Client: The target is a DUF7006 family protein from Enterococcus casseliflavus: MIEIVNNDVFDNAEAYFEYFDKKCVELGKYERNYKVVEEIKKICGEMLEAINAITPDTFFNSVSKILGYDARLQILIEMANEFPMLSSEQVIELSRKEYKSYSKELCGYFLKDVVPHSLYFSVN

The starting minibinder is: MEELFRVLRRFARLILTPYREARRAGLSPEERAETTRRRAIESPAFSELYAFYVSFSGAPPSIDDFFARLEEGMREQIRE

Computed backbone of the complex, before any changes:
């Protein structure tokens, strides 16, 4: 029942990925979850690569990947927990659909409308 | 790099958590984004990310250019 323990995940990348390792152990107790576990591990690997690739030249690309992969992980776990009757393939497919919805709304309205107000209010 | 990760996670949580809560409450994608947008306007998360980049790069773009580039990168993520 418990959601992600958010404070434990925030402190550093090591703790973050340990949390998902523990989630994979829990999910992996049941064969029906094996593809969800594989997907989590794949995303974590790609996310770690993006973190390690960060330089001033790659900043925007790497940050975008890190933010996207984090959202994909959180949504995937939520869908797996919320829909235990679905197969791993269905959970993964649903999670990608939800991620696209989240990303479309975030990119379309959110960054263009929110950023100017927030930055000018905070900085000055 | 721990500082950057912390800032990025804080930014992501500020946006993603309210969006997911709104979904559970039955709101449409547009309504979820609006609720999240209202909360994000009051947060320093965007200025923290920009300030980190200013310190990281040493030759900062304008604020508008920075977030236009970030938006472009995020659009690439959802092209698939």
């Amino acid at each position: 029942m418990i959601e992600i323990v958010n404070n434990d995940v925030f402190d550093n990348a090591e703790a973050y990925f340990e949390y998902f390792d523990k989630k994979c152990v829990e999910l992996g107790k049941y064969e029906r979850n094996y593809k969800v576990v594989e997907e989590i591990k794949k995303i974590c690997g790609e996310m770690l690569e993006a973190i390690n690739a960060i330089t001033p030249d790659t900043f925007f690309n790497s940050v975008s990947k890190i933010l996207g992969y984090d959202a994909r992980l959180q949504i995937l776990i939520e869908m797996a927990n919320e829909f235990p009757m679905l197969s791993s393939e269905q959970v993964i497919e649903l999670s990608r659909k939800e991620y696209k919805s989240y990303s479309k709304e975030l990119c379309g309205y959110f960054l263009k409308d929110v950023v100017p107000h927030s930055l000018y209010f905070s900085v000055n | 790099m721990e500082e950057l990760f912390r800032v990025l996670r804080r930014f992501a949580r500020l946006i993603l958590t309210p969006y997911r809560e709104a979904r559970r409450a039955g709101l449409s994608p547009e309504e979820r984004a609006e609720t999240t947008r209202r909360r994000a306007i009051e947060s320093p998360a965007f200025s923290e990310l920009y300030a980190f980049y200013v310190s990281f790069s040493g030759a900062p773009p304008s604020i508008d250019d920075f977030f236009a580039r970030l938006e472009e990168g995020m659009r690439e993520q959802i092209r698939e």

Consultant: All structures and outcomes here are computed, not measured, so real binding may differ.

Client: Take the binder mutations F5Y and Y53F. F5 rests against target N12, A13, Y16 and I51, and Y53 against target F59 and F60.

Consultant: The pair is predicted to weaken binding, and the complex has no reliable pose. Position 5 may lack room for a hydroxyl, or position 53 may need its own.

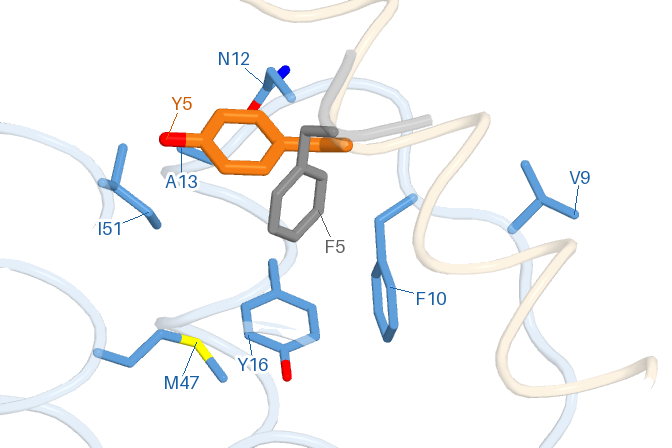
F5Y beside target N12, A13, Y16 and I51, with the old side chain gray, the new one orange and the target blue. Throughout, dashed lines are the polar contacts of just the one model drawn; the text counts only contacts that most of the models share.

Client: What about Y19R with L70N? Binder Y19 hydrogen-bonds to target S101 and lies against Y102, while binder L70 touches target V63.

Consultant: That is a predicted loss, with the binder's placement uncertain. Both mutations put polar groups where a ring or hydrocarbon chain packed, which probably suits these surfaces poorly.

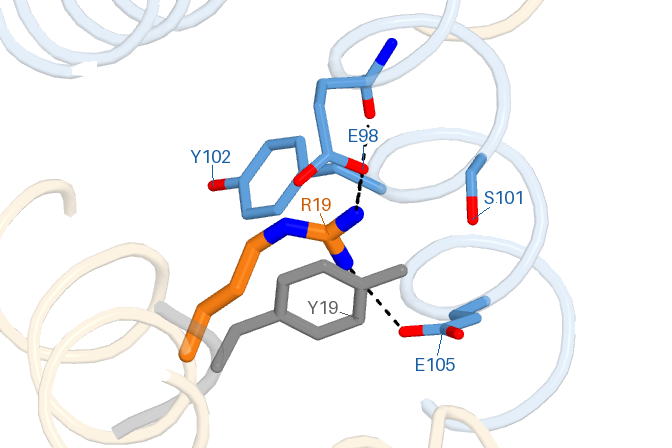
Y19R with target E98, S101, Y102 and E105.

Client: And L4R, F5V and R24K? Binder L4 touches target I54, F5 fills its site by target Y16 and I51, and R24 forms a salt bridge with target E78.

Consultant: A large predicted loss, leaving no dependable structure. Lysine keeps the charge, so I suspect the lost hydrophobic packing at binder positions 4 and 5.

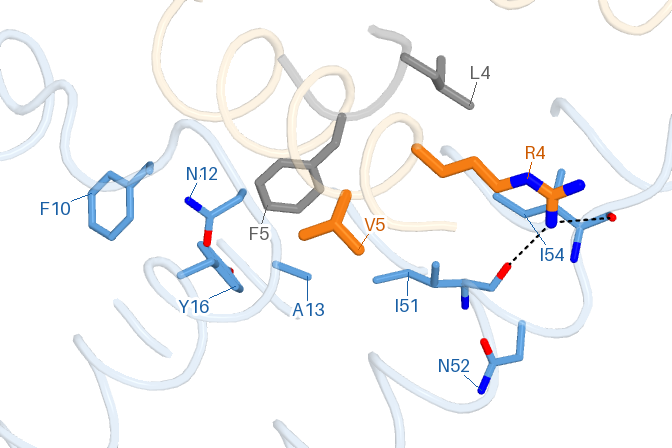
F5V and L4R near target A13, Y16, I51 and I54.

Client: How do R23K, F66V and R75L fare? Binder R23 pairs with target E78 and E82, F66 meets target F59 and F60, and R75 touches target C107.

Consultant: They are predicted to weaken binding, and the pose is unresolved. Valine may be too small to cover the target's phenylalanines, though any of the three could contribute.

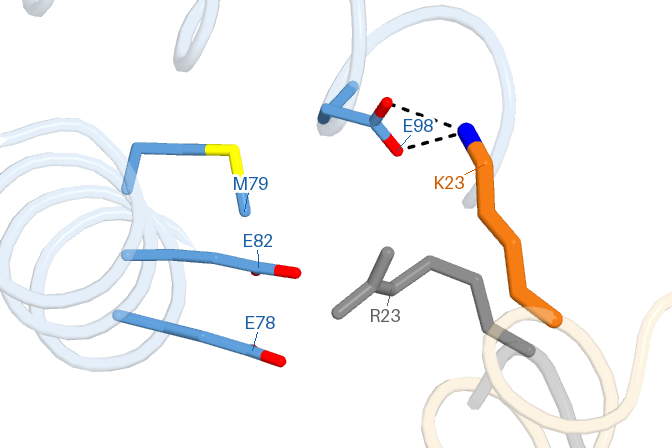
R23K with target E78, E82 and E98.

Client: Consider Y53P and E80D. Binder Y53 lies against target F59 and F60; E80 has no lasting contact.

Consultant: A predicted loss, without a trustworthy pose. Proline is the likelier cause, since it removes an aromatic ring and can disrupt the binder's third helix.

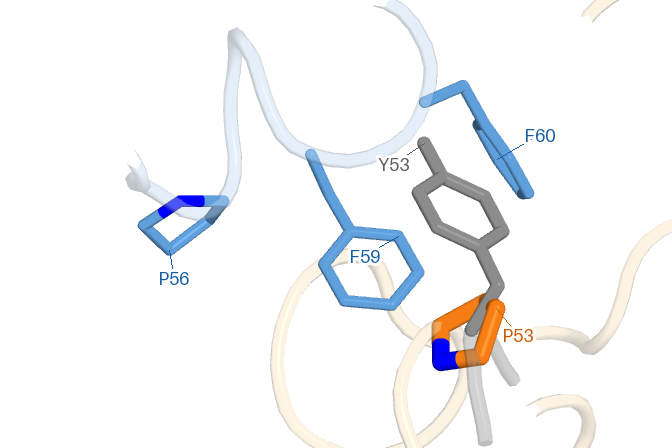
Y53P beside target P56, F59 and F60.

Client: What of I15W and R69M? Binder I15 touches target Y102 and L106, and R69 leans on target F60.

Consultant: Predicted binding is about unchanged, so neither is kept. W15 extends to target C107 and L111, and M69 still meets F60. The site seems to accommodate a larger ring, but the added contacts bring no net benefit.

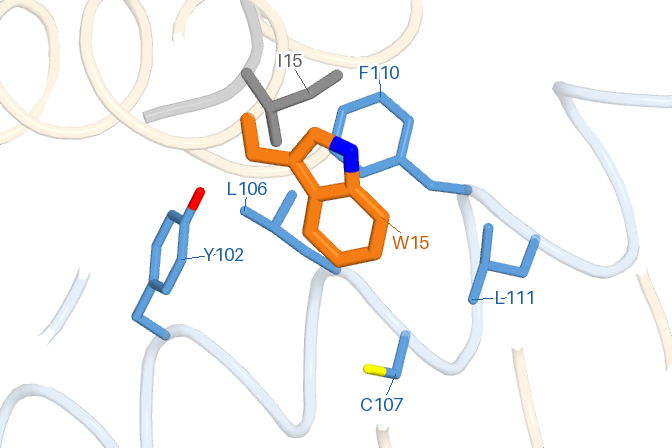
I15W among target Y102, L106, C107 and L111.

Client: Next is R13M with F52R. Binder R13 only grazes target N6 and F10, while F52 sits against target F59.

Consultant: This variant is predicted to weaken binding and cannot be placed with confidence. Putting a charge against the target's hydrophobic F59 is the more plausible problem.

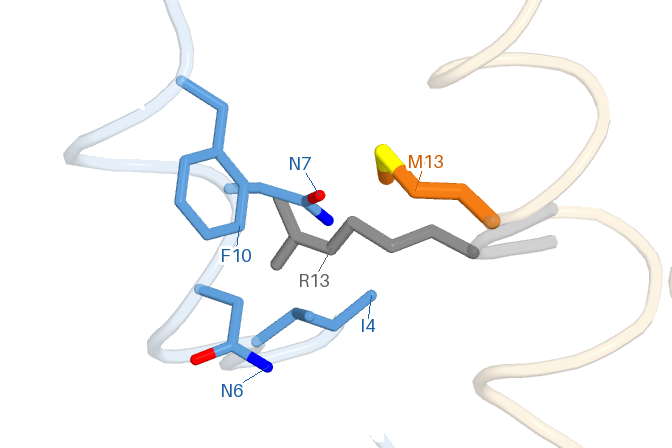
R13M near target N6, N7 and F10.

Client: And F5I with Q77K? Binder F5 contacts target A13, Y16 and I51, and Q77 touches target S64 and K65.

Consultant: A predicted loss, with no clear pose. Isoleucine is hydrophobic but may not fill the space of a flat ring. The new lysine could also repel target K65.

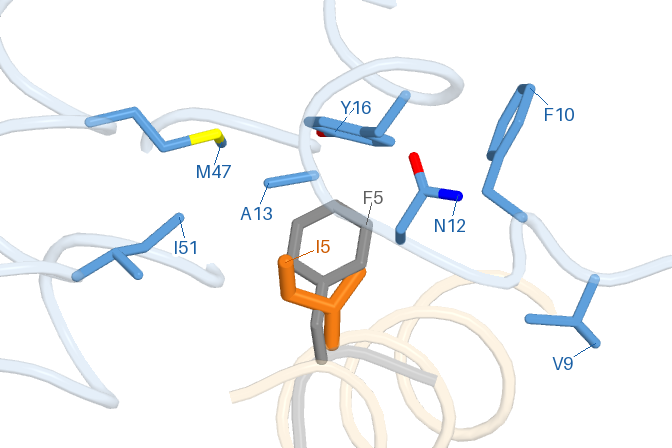
F5I with target N12, A13, Y16 and I51.

Client: Suppose we make F56I and F66I. Binder F56 covers target I54, T55, P56 and F59, and F66 meets target F59 and F60.

Consultant: They are predicted to weaken binding, leaving the arrangement in doubt. This aromatic patch on the target apparently prefers rings to smaller branched chains, at one position or both.

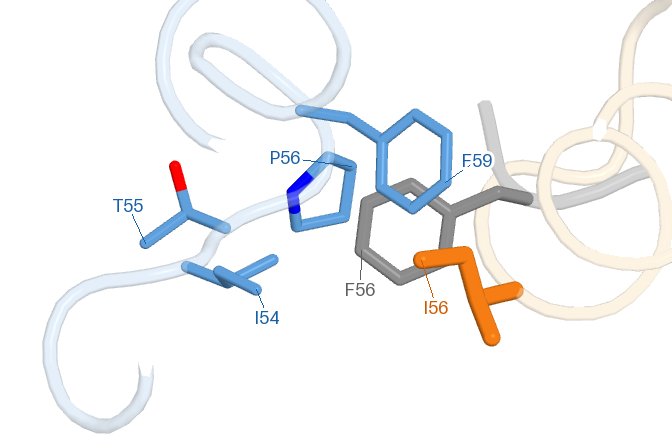
F56I against target I54, T55, P56 and F59.

Client: What happens with A12P and R24N? Binder A12 brushes target L67 and D70, and R24 pairs with target E78.

Consultant: There is no real predicted change, and the starting design stays. P12 touches target D70, while N24 loses its salt bridge. Binder R9 also lets go of D70, but binder R23 and R32 gain salt bridges to target E98 and E105, perhaps compensating.

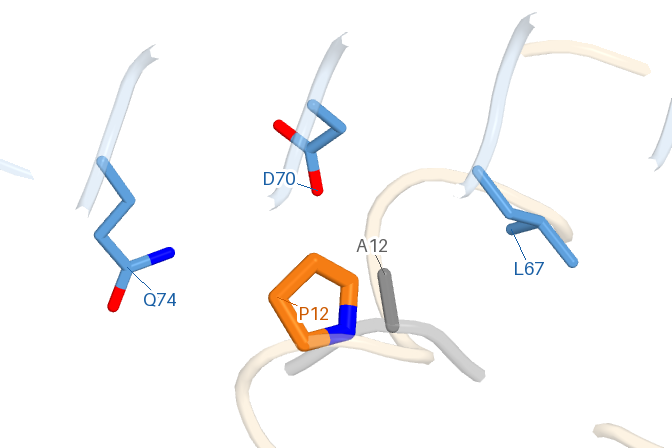
A12P near target L67, D70 and Q74.

Client: How about E2G and R13Q? Binder E2 touches target N12, and R13 skims target N6 and F10.

Consultant: Predicted binding holds level, so they are not adopted. G2 hardly reaches target D11, and Q13 rests on target N7. Neither original side chain looks essential in this pose.

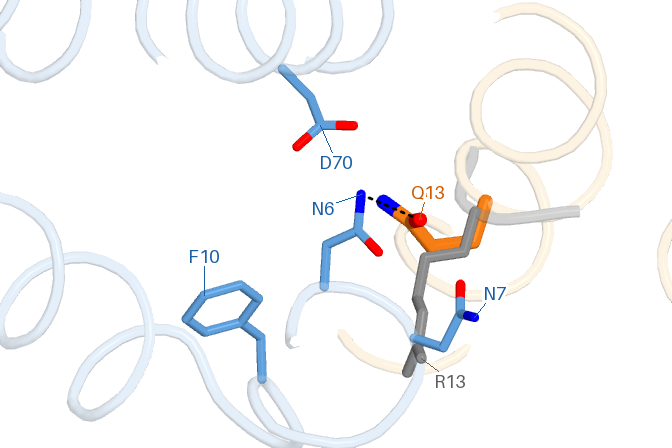
R13Q beside target N6, N7 and F10.

Client: Now F5E, L70M and E80Q. Binder F5 sits by target Y16 and I51, L70 touches target V63, and E80 has no stable partner.

Consultant: The predicted loss is large, and no convincing pose emerges. Burying a carboxylate in the phenylalanine's site is probably costly, though the accompanying mutations prevent firm blame.

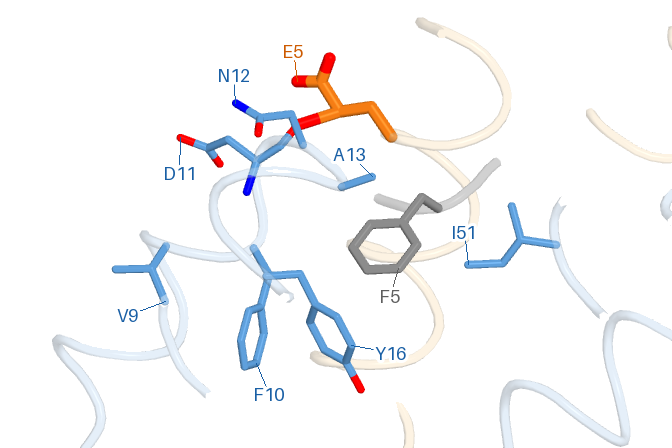
F5E with target A13, Y16 and I51.

Client: What do E2K and I41F do? Binder E2 contacts target N12, and I41 lightly touches target V114, H117 and S118.

Consultant: They leave predicted binding much the same and are set aside. K2 only brushes target D11, while F41 settles against target H117 and F121. Both positions may be too peripheral to matter much.

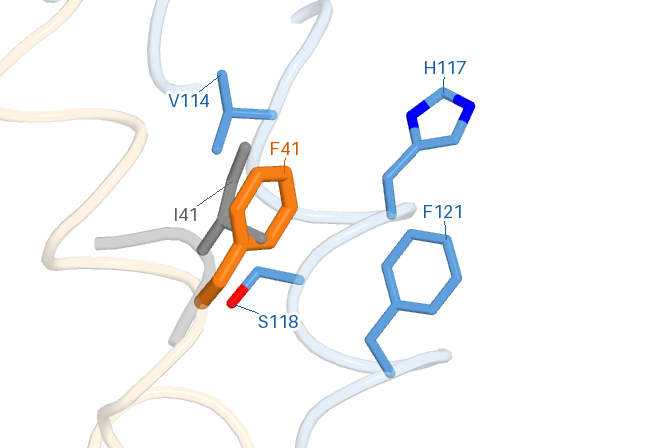
I41F near target V114, H117, S118 and F121.

Client: And L8R, A33L and I63V? Binder L8 nestles against target V63, I66 and L67, A33 touches target E105, and I63 meets target L119.

Consultant: These are predicted to weaken binding greatly, with no reliable placement. Arginine would carry a charge into a hydrophobic cluster, a likely cause, although the other mutations may add to it.

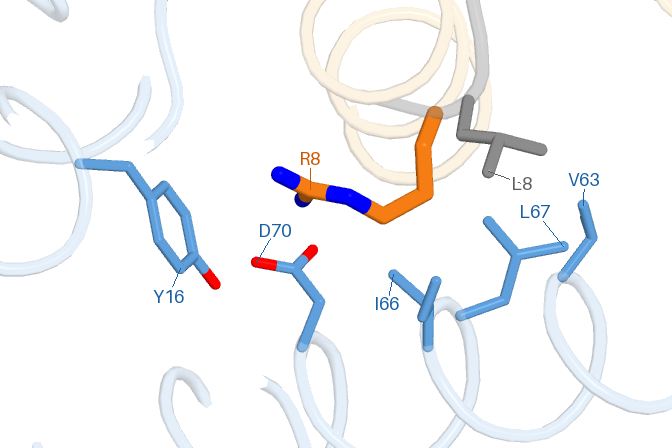
L8R among target V63, I66 and L67.

Client: Take G73A, Q77L and I78A, in the binder's fourth helix. G73 grazes target S64, Q77 touches target S64 and K65, and I78 meets target S103.

Consultant: This is a large predicted gain and becomes the best design so far. The pose shifts. A73 reaches target F60 and makes a backbone hydrogen bond to S64. L77 lies against target S64 and G68, with a backbone hydrogen bond to Y99, and A78 touches target S103 and K104. Elsewhere, binder F5 gains target F17, while binder I15 leaves target Y102 and L106.

Alanine favors a helix more than glycine does, and leucine offers more hydrophobic surface than glutamine. The helix may therefore seat better, but no mutation earns the credit alone.

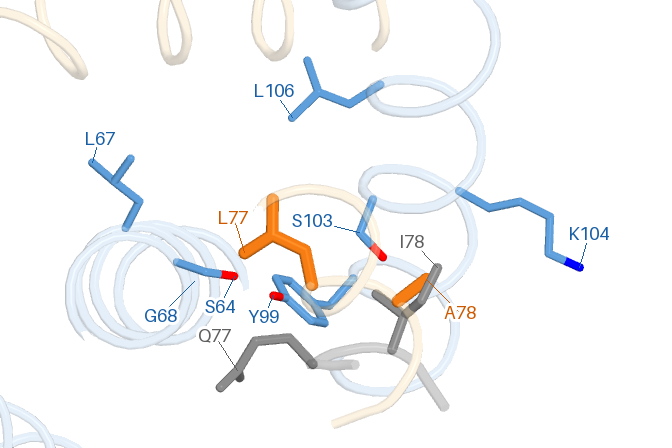
Q77L and I78A with target S64, G68, Y99, S103 and K104.

Client: On that design, what about Y19F and E71Q? Binder Y19 now contacts target Y102, E105, L106 and F110, and E71 barely reaches target L111 and K112.

Consultant: They are predicted to strengthen binding, so both join the best design so far. F19 keeps target Y102, E105 and L106, while Q71 rests on target L111 and hydrogen-bonds to its backbone. An amide can donate a hydrogen bond where a carboxylate cannot, and the tyrosine hydroxyl seems dispensable in this pose. Either could explain the result.

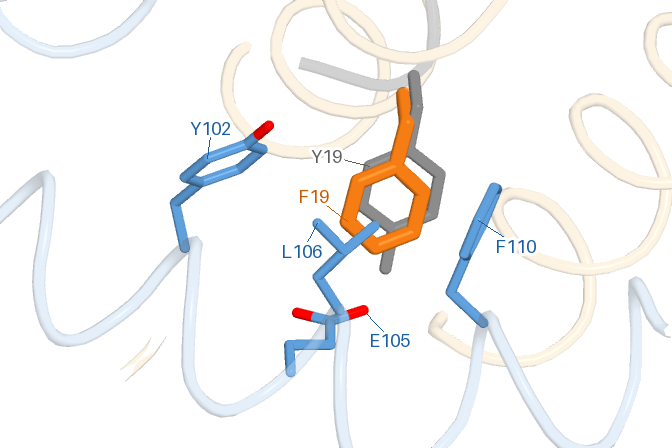
Y19F beside target Y102, E105, L106 and F110.

Client: From there, consider L8I, I15L and A33S. Binder L8 touches target V63 and I66, I15 meets target F110, and A33 skims target V114.

Consultant: A large predicted loss, so they are dropped. I8 keeps the same partners, L15 adds target L106, and S33 touches target Y109. Binder F5 loses target F17, and binder R9 its salt bridge to target D11. Altered branching might nudge the first helix, but the contacts do not clearly explain so big a drop.

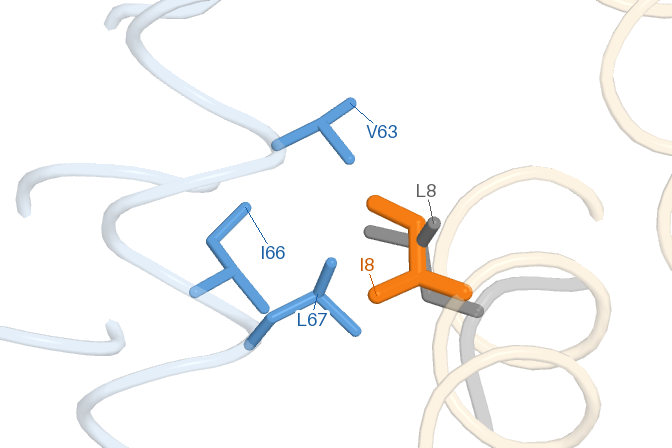
L8I against target V63, I66 and L67.

Client: Which design is best overall?

Consultant: The one carrying Y19F, E71Q, G73A, Q77L and I78A, a large predicted gain over the start with a confidently modelled interface: MEELFRVLRRFARLILTPFREARRAGLSPEERAETTRRRAIESPAFSELYAFYVSFSGAPPSIDDFFARLQEAMRELARE

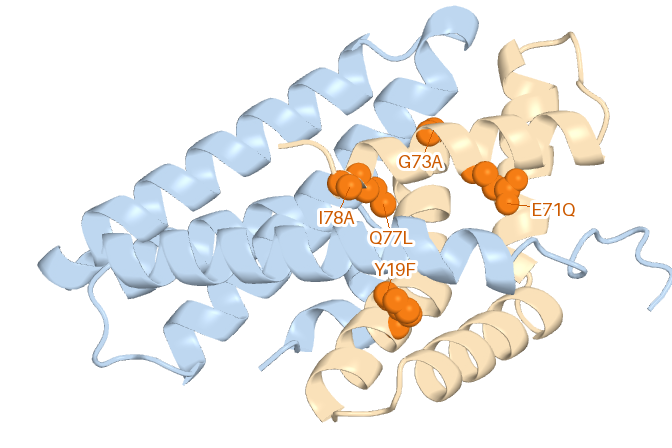
The final complex, with the target pale blue, the binder pale orange and side chains that differ from the start as orange spheres.

Client: So what does this target want from a binder?

Consultant: The predictions favor broad hydrophobic coverage. That means phenylalanine at binder position 5 against target Y16, F17 and I51, leucine at 8 against target V63 and I66, and aromatic rings at 52, 53, 56 and 66 around target F59 and F60. They also favor phenylalanine at 19 by target Y102 and L106, a hydrogen-bond donor at 71 for target L111, and alanine, leucine and alanine at 73, 77 and 78. Binder arginines 9, 20, 23 and 32 complement the target's acidic D11, D70, E78, E98 and E105.

They disfavor charges on the hydrophobic patches, shrinking the aromatic anchors and proline at 53. Every variant replacing binder F5 or L8 is a predicted loss, even with similar side chains. Since mutations always come in groups here, these preferences for individual positions remain inferences.